User: The target is an SH3 domain-containing protein from Staphylococcaceae: MKDYFISQIKTYYDGEIPKGSTVKPSKPSSNISSGKWQKNQYGTWWMKESATFTCGGSPILARVGSPFLSAQEGYWFQPGGYVNYDEVCIQDGHVWIGYTFKGVRYYLPIRTVKGTPPNHVAGSLWGTIK
The starting design is a 66-residue minibinder: MKEIRRLYRAMKNAKGYEEYLELQDAFMEAGQRARLSKRERKELIRMQREASQVFIARIREARRAS

Modelled complex:
């Protein structure tokens, strides 16, 4: 039981970010395809994607600065709340969208995910994307 | 709300990361289907915060033990 739990932590959760730091994916060059996943220096998978996410019926907590479950709490999206995002990440068993609001970088988990790119399997979307 | 509360309790007692994620997915879907009132959404927020905090604490404890 304990060994199984530790094994799953290593598979889905590869650590906490340093206190007070901002985890940013490397900025893509103009040549990077929006459908191509990259891995940054912290082990987070990311890619450039611009679209609009609208929160579904369950509120979602945005995190400050990085797409980690341990990141500082930001604010809650309520049903119908929306954002134009410019980044997608896979970290801590979740797909996250990244965006900047009033000068602050936020990450919002929008679905669960198992595995890593390109063979990852995502759960149901917690809203809609257009 | 009874199904949502059941899932919340199950998330707090998940046997591992994968089970937690599966339960969270079901929890979020149940909340979307329920067409919750504003009061019920505030309760759902409390449940999400508590389940997440418990799970993160368990992760941190397990990492220290490893």
């Amino acid at each position: 039981m304990k060994d199984y739990f530790i094994s799953q932590i290593k598979t889905y959760y590869d650590g906490e970010i340093p206190k007070g730091s901002t985890v940013k994916p490397s900025k893509p060059s103009s040549n990077i395809s929006s459908g191509k996943w990259q891995k940054n220096q912290y082990g987070t998978w990311w890619m450039k994607e611009s679209a609009t996410f609208t929160c579904g019926g369950s509120p979602i907590l945005a995190r400050v600065g990085s797409p980690f479950l341990s990141a500082q709490e930001g604010y809650w999206f309520q049903p119908g709340g929306y954002v134009n995002y410019d980044e997608v990440c896979i970290q801590d068993g979740h797909v996250w969208i990244g965006y900047t609001f009033k000068g602050v970088r936020y990450y919002l988990p929008i679905r669960t995910v198992k595995g890593t790119p390109p063979n990852h399997v995502a759960g149901s979307l917690w809203g809609t994307i257009k | 709300m009874k199904e949502i509360r059941r899932l919340y309790r199950a998330m707090k007692n998940a046997k591992g990361y994968e089970e937690y994620l599966e339960l969270q997915d079901a929890f979020m879907e149940a909340g979307q289907r329920a067409r919750l009132s504003k009061r019920e959404r505030k309760e759902l927020i409390r449940m999400q915060r508590e389940a997440s905090q418990v799970f993160i604490a368990r992760i941190r404890e397990a990492r220290r033990a490893s």
How does it sit?

Expert: The structures and binding outcomes here are all computed, with no measurements behind them. The binder's helix 2 runs from Y17 and E18, against target Q8 and Y12, to M28 and Q32, against target S58 and W126. Helix 3 crosses target P59, W76 and L69, ending by the target's N-terminal helix.

User: Where does I56→Y + R60→Y stand relative to the start?

Expert: Behind it, as predicted. In helix 3, Y56 keeps isoleucine's contact with target L69, but neutral Y60 cannot replace arginine's salt bridge to target E16. The pose shifts, and binder Y17 loses its packing against target Q8 and Y12. The start remains the running best.

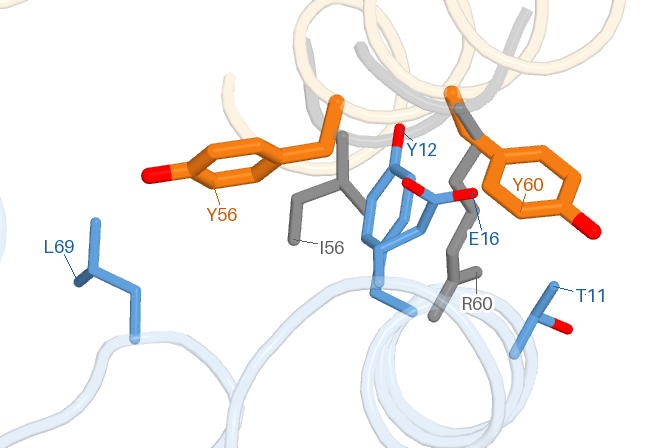
I56→Y + R60→Y near target Y12, E16 and L69, with the old binder overlaid on the new pose (old side chains gray, new orange, target blue). Dashes in these pictures mark polar contacts in a single prediction; a bond that most other predictions lack is treated as absent in the text.

User: Verdict on M28→D + R63→Y?

Expert: Predicted to be strongly detrimental. Binder M28 lies against target S58 and W126, and R63 against target Y13. The variant cannot be placed reliably, so its contacts are unknown. A carboxylate beside tryptophan may be costly to bury, but either substitution could be responsible.

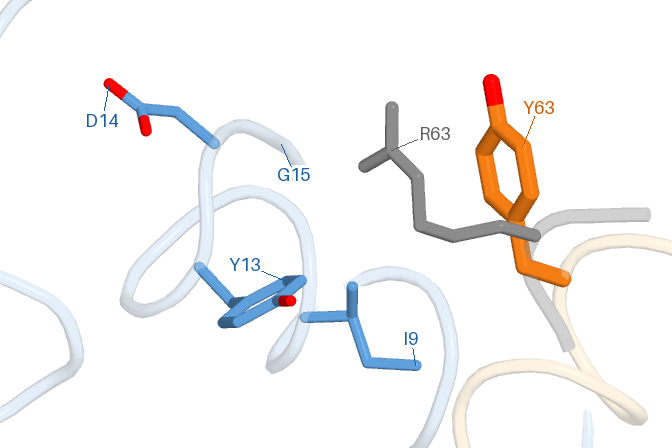
R63→Y overlaid on the earlier pose, near target I9 and Y13.

User: Is Q32→A + I45→M an upgrade?

Expert: Yes, a predicted upgrade, and both carry forward. In helix 2, A32 loses contact with target W126 but keeps the hydrogen bond to target S58, which needs only the binder's backbone. In helix 3, M45 meets target P59 and W76 as isoleucine does. Flexible methionine may fit those rings better, though the credit cannot be divided.

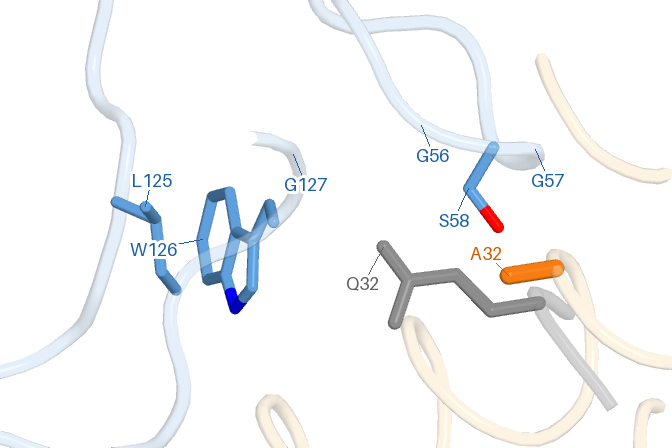
Q32→A near target G57, S58 and W126.

User: How would binding shift with E22→A + A32→Q?

Expert: It is expected to weaken. Restoring glutamine recovers the contact with target W126, while alanine at 22 in helix 2 removes the salt bridge to target K114. Losing that charge pair is a plausible cost, although glutamine may contribute too.

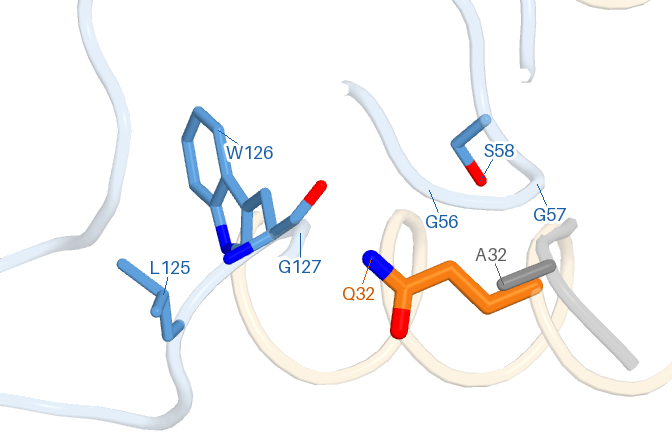
A32→Q beside target G57, S58 and W126.

User: What does E29→M + L44→F do to affinity?

Expert: It raises predicted affinity, making this the running best. Binder E29 has no stable contact, whereas M29 rests against target S124. In helix 3, L44 only grazes target P59, while F44 covers both it and target S58. Both substitutions add packing, which may explain the gain. Binder D25 also trades its hydrogen bond to target T112 for bonding to target S124.

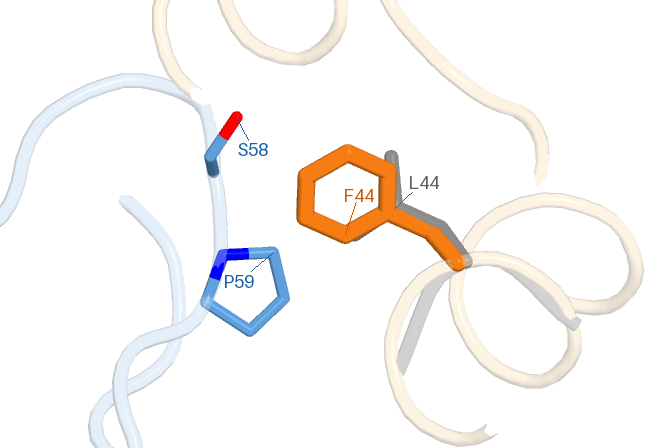
L44→F beside target S58 and P59.

User: Where does F55→D + I56→V stand against the running best?

Expert: Behind it in the predictions. Binder F55 has no stable contact in the running best; D55 reaches target L69, which V56 also still touches. A charge beside leucine and a smaller hydrophobic neighbor probably suit that patch poorly. Binder I59 also loses target I9.

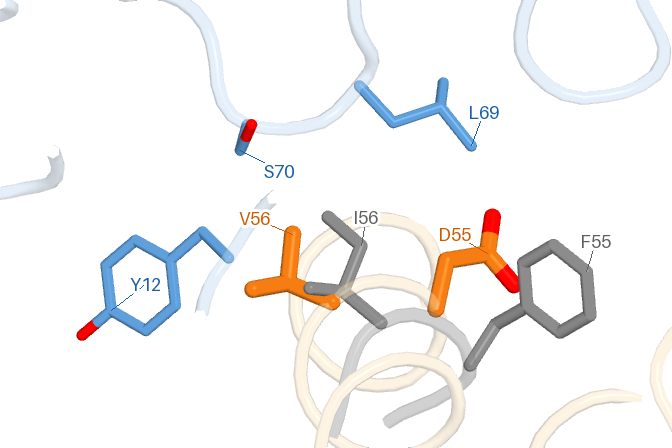
F55→D + I56→V near target Y12, L69 and S70.

User: Verdict on D25→Y + R60→N?

Expert: Highly detrimental as modelled, with no dependable pose. D25, in helix 2, hydrogen-bonds to target S124 and W126, while binder R60 now only brushes target S70. The likelier cause is bulky tyrosine disrupting a compact polar site, though this trial does not isolate it.

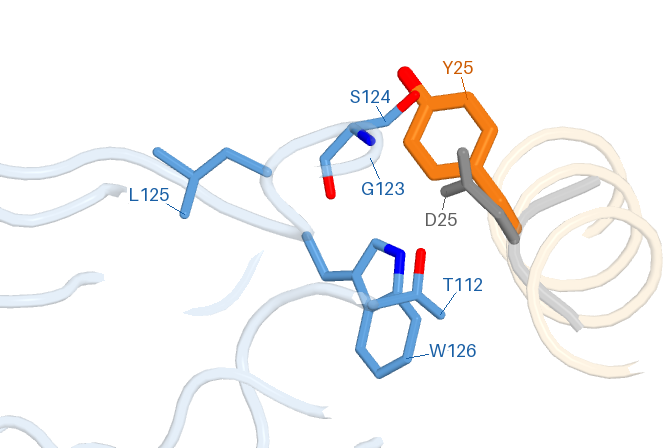
D25→Y overlaid on the earlier pose, near target T112, S124 and W126.

User: Is L21→M + R63→E an upgrade?

Expert: No, a predicted downgrade. In helix 2, M21 keeps leucine's contacts with target G93 and T112 and adds target H94. Near the end of helix 3, R63 touches target I9 and pairs with target E16, whereas E63 holds neither. Repulsion between like charges may outweigh any added packing.

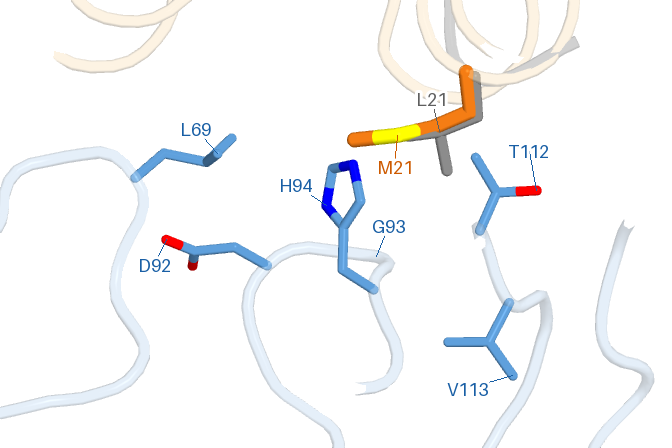
L21→M near target G93, H94 and T112.

User: How would binding shift with E18→D + L21→Y?

Expert: The prediction is weaker binding. Binder D18 exchanges glutamate's contact with target K114 for a hydrogen bond to target Y12. Binder Y21 reaches target H94 and bonds to the backbone of target D92, but binder Y17 loses its own bond there, so the tyrosine may merely displace an existing interaction.

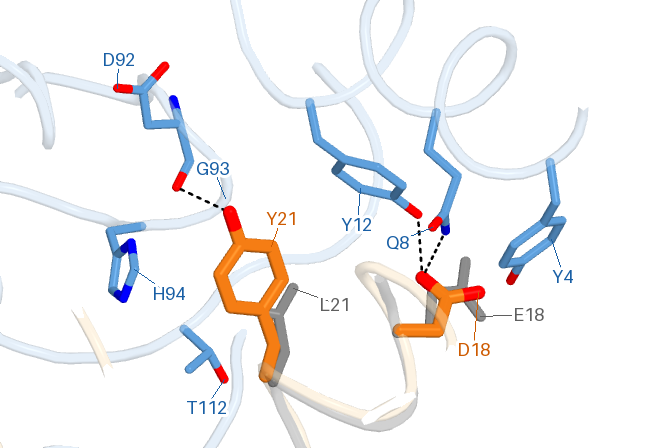
E18→D + L21→Y near target Y12, D92 and H94.

User: What does M28→I + A62→W do to affinity?

Expert: It lowers computed affinity. Binder I28 retains the backbone bond to target S58 and contact with target W126, but no longer nestles against the serine, perhaps for lack of reach. Late in helix 3, A62 touches target F5, while the much larger tryptophan finds no lasting partner.

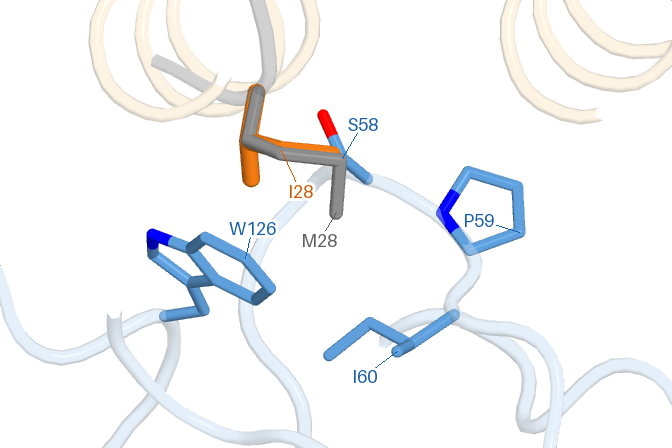
M28→I beside target S58 and W126.

User: Where does E22→D + Q24→E stand against the running best?

Expert: Ahead in predicted binding, and both are kept. The shorter D22 preserves the salt bridge to target K114. E24, also in helix 2, keeps glutamine's hydrogen bond to target H94 and contact with target W126, and now lies against the histidine too. A carboxylate may be a better partner for that ring, but either substitution could supply the gain.

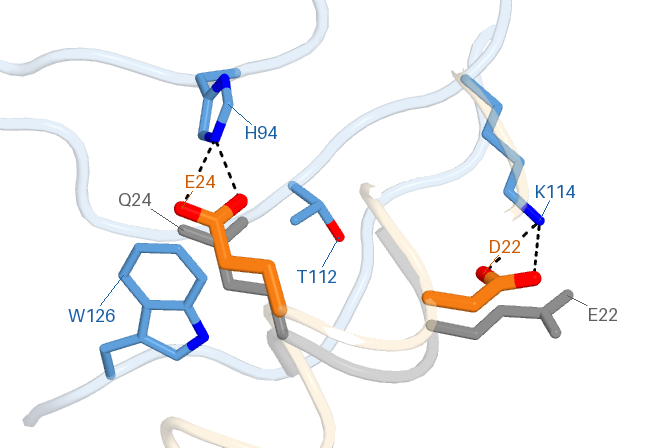
E22→D + Q24→E near target H94, K114 and W126.

User: Verdict on L21→Y + I56→V?

Expert: Detrimental, by prediction. Binder Y21 again adds target H94 and a bond to the backbone of target D92, and V56 still touches target L69. The contacts do not explain the decline, a reminder that extra interactions need not improve a design.

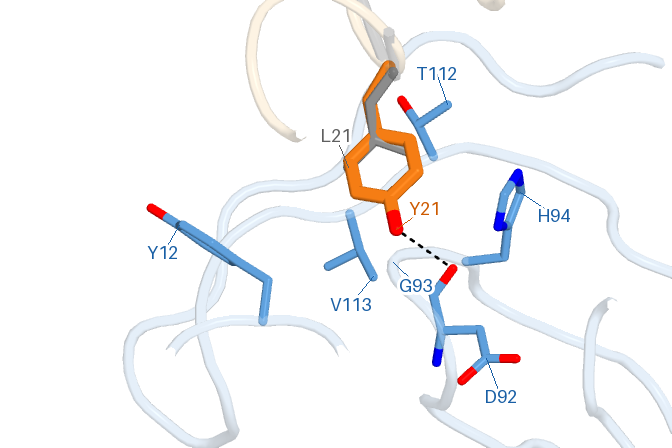
L21→Y near target D92, G93 and H94.

User: Is E18→D + L21→Y an upgrade on the current running best?

Expert: No, this time a large predicted downgrade. Binder E18 here hydrogen-bonds to target Q8 and Y12, while D18 retains only contact with target K114. Y21 gains target Y12, H94 and the D92 backbone. The pair may cost more now because the longer glutamate has more to lose.

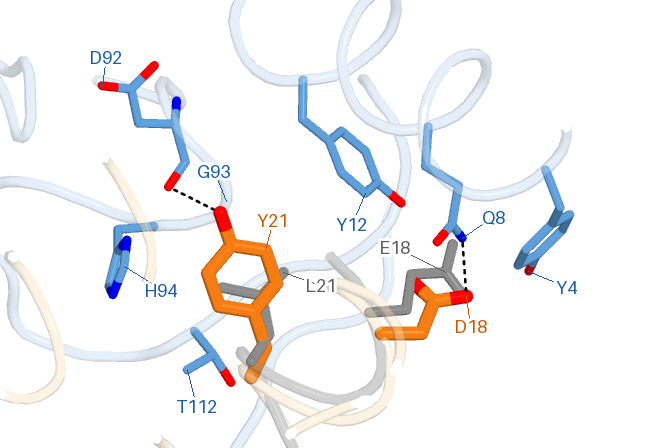
E18→D + L21→Y beside target Q8, Y12 and D92.

User: How would binding shift with D22→T + A62→L?

Expert: It is predicted to weaken. Neutral T22 replaces the salt bridge to target K114 with a hydrogen bond, and L62 loses alanine's contact with target F5. Binder Y17 and E18 also lose their backbone bonds to target Q8. This fits a preference for an acid at 22, a small residue at 62, or both.

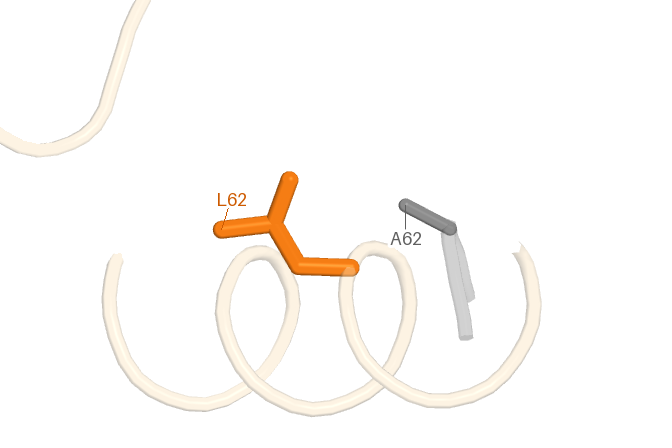
A62→L with the old binder overlaid on the new pose, and no target residue near enough to draw.

User: What does M29→I + F44→H do to affinity?

Expert: Nothing meaningful; predicted affinity holds steady, and the running best stays. Binder I29 touches target S124 as methionine does. H44 loses target P59 and only skims target S58. The contacts leave it unclear why that loss is tolerated.

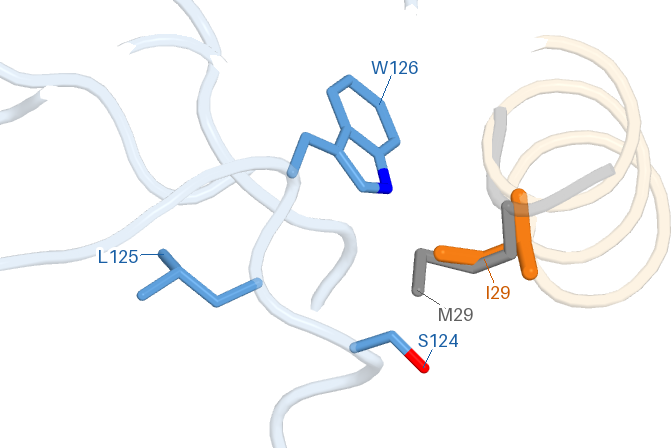
M29→I near target S124, L125 and W126.

User: Where does F44→I + R49→L stand against the running best?

Expert: Behind, as modelled. Binder I44 keeps target P59 but loses target S58. Further along helix 3, L49 still touches target E73, but gives up arginine's salt bridge to it and its contact with target W76. Since reduced packing at 44 is tolerated in the previous trial, losing arginine seems the likelier cost.

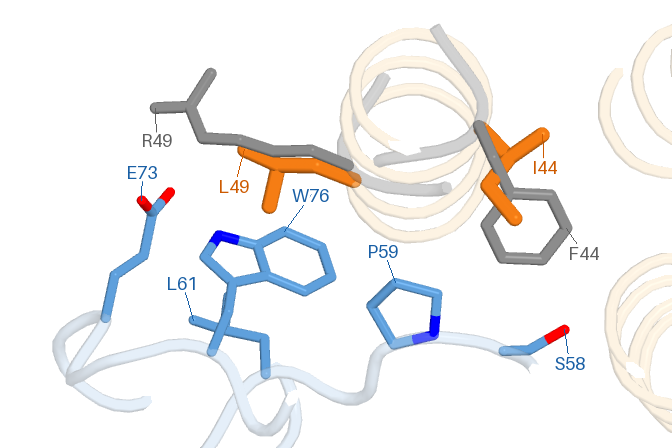
F44→I + R49→L near target P59, E73 and W76.

User: Verdict on F44→W + I59→H?

Expert: Computed to be detrimental. Binder W44 covers target S58 and P59 as phenylalanine does, but H59 loses isoleucine's contacts with target I9 and Y13. The pose shifts, and binder Y17 loses target Q8 and Y12. Polar histidine is probably a poor match for the hydrophobic patch beneath position 59.

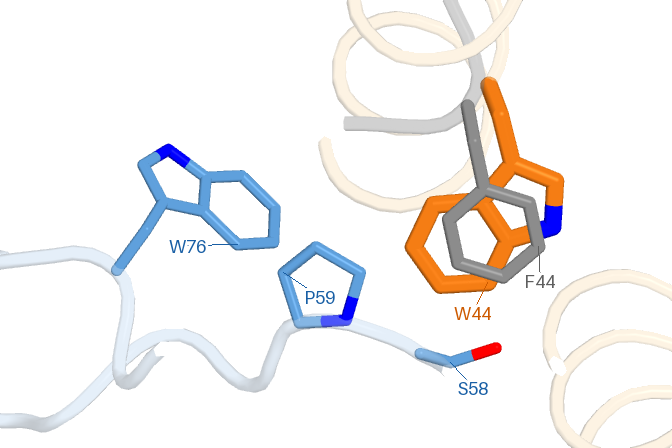
F44→W beside target S58, P59 and W76.

User: Is D25→M + F44→I an upgrade?

Expert: No, a severe predicted downgrade, with no trustworthy pose. Methionine cannot reproduce aspartate's hydrogen bonds to target S124 and W126. The earlier variant with F44→I still docks, whereas neither variant replacing binder D25 does so reliably, which points toward the aspartate.

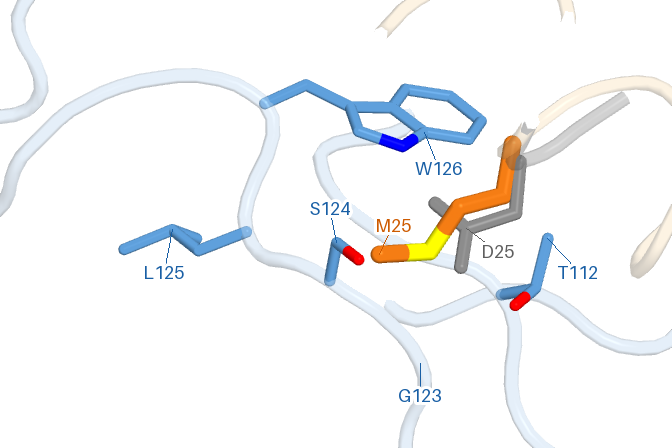
D25→M overlaid on the earlier pose, near target S124 and W126.

User: Which design is best overall?

Expert: The one carrying E22→D + Q24→E + E29→M + Q32→A + L44→F + I45→M, predicted to bind far better than the start: MKEIRRLYRAMKNAKGYEEYLDLEDAFMMAGARARLSKRERKEFMRMQREASQVFIARIREARRAS

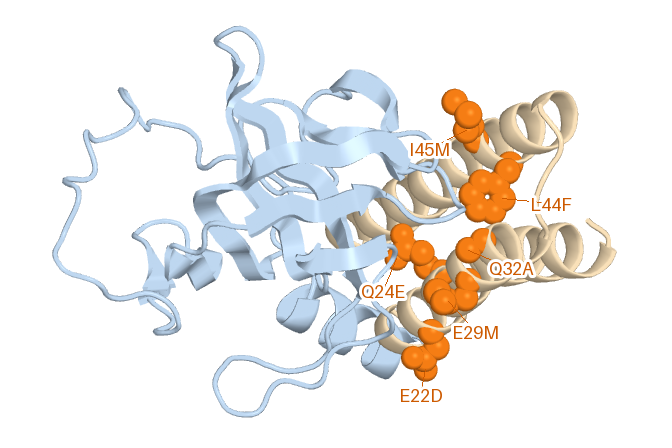
The final complex, with the target pale blue, the binder pale orange and side chains that differ from the start as orange spheres.

User: What does this target want from a binder?

Expert: Substitutions come in pairs here, so preferences at single positions are inferences. On helix 2, the predictions favor acids at the polar sites: D25 for target S124 and W126, D22 for target K114, and E24 for target H94. Around them, they favor keeping Y17 and the long E18 against target Q8 and Y12, leucine at 21, methionine at 28, a hydrophobic residue at 29 and a small one at 32.

On helix 3, they favor F44 and M45 over target P59, with some latitude at 44, isoleucines at 56 and 59 for target L69, I9 and Y13, and alanine at 62. Arginines at 49, 60 and 63 suit the surface around target E73 and E16.

The predictions argue against replacing binder D25, removing salt bridges, adding bulk at 21 or 62, and putting charged or polar side chains at the hydrophobic positions 28, 55 and 59.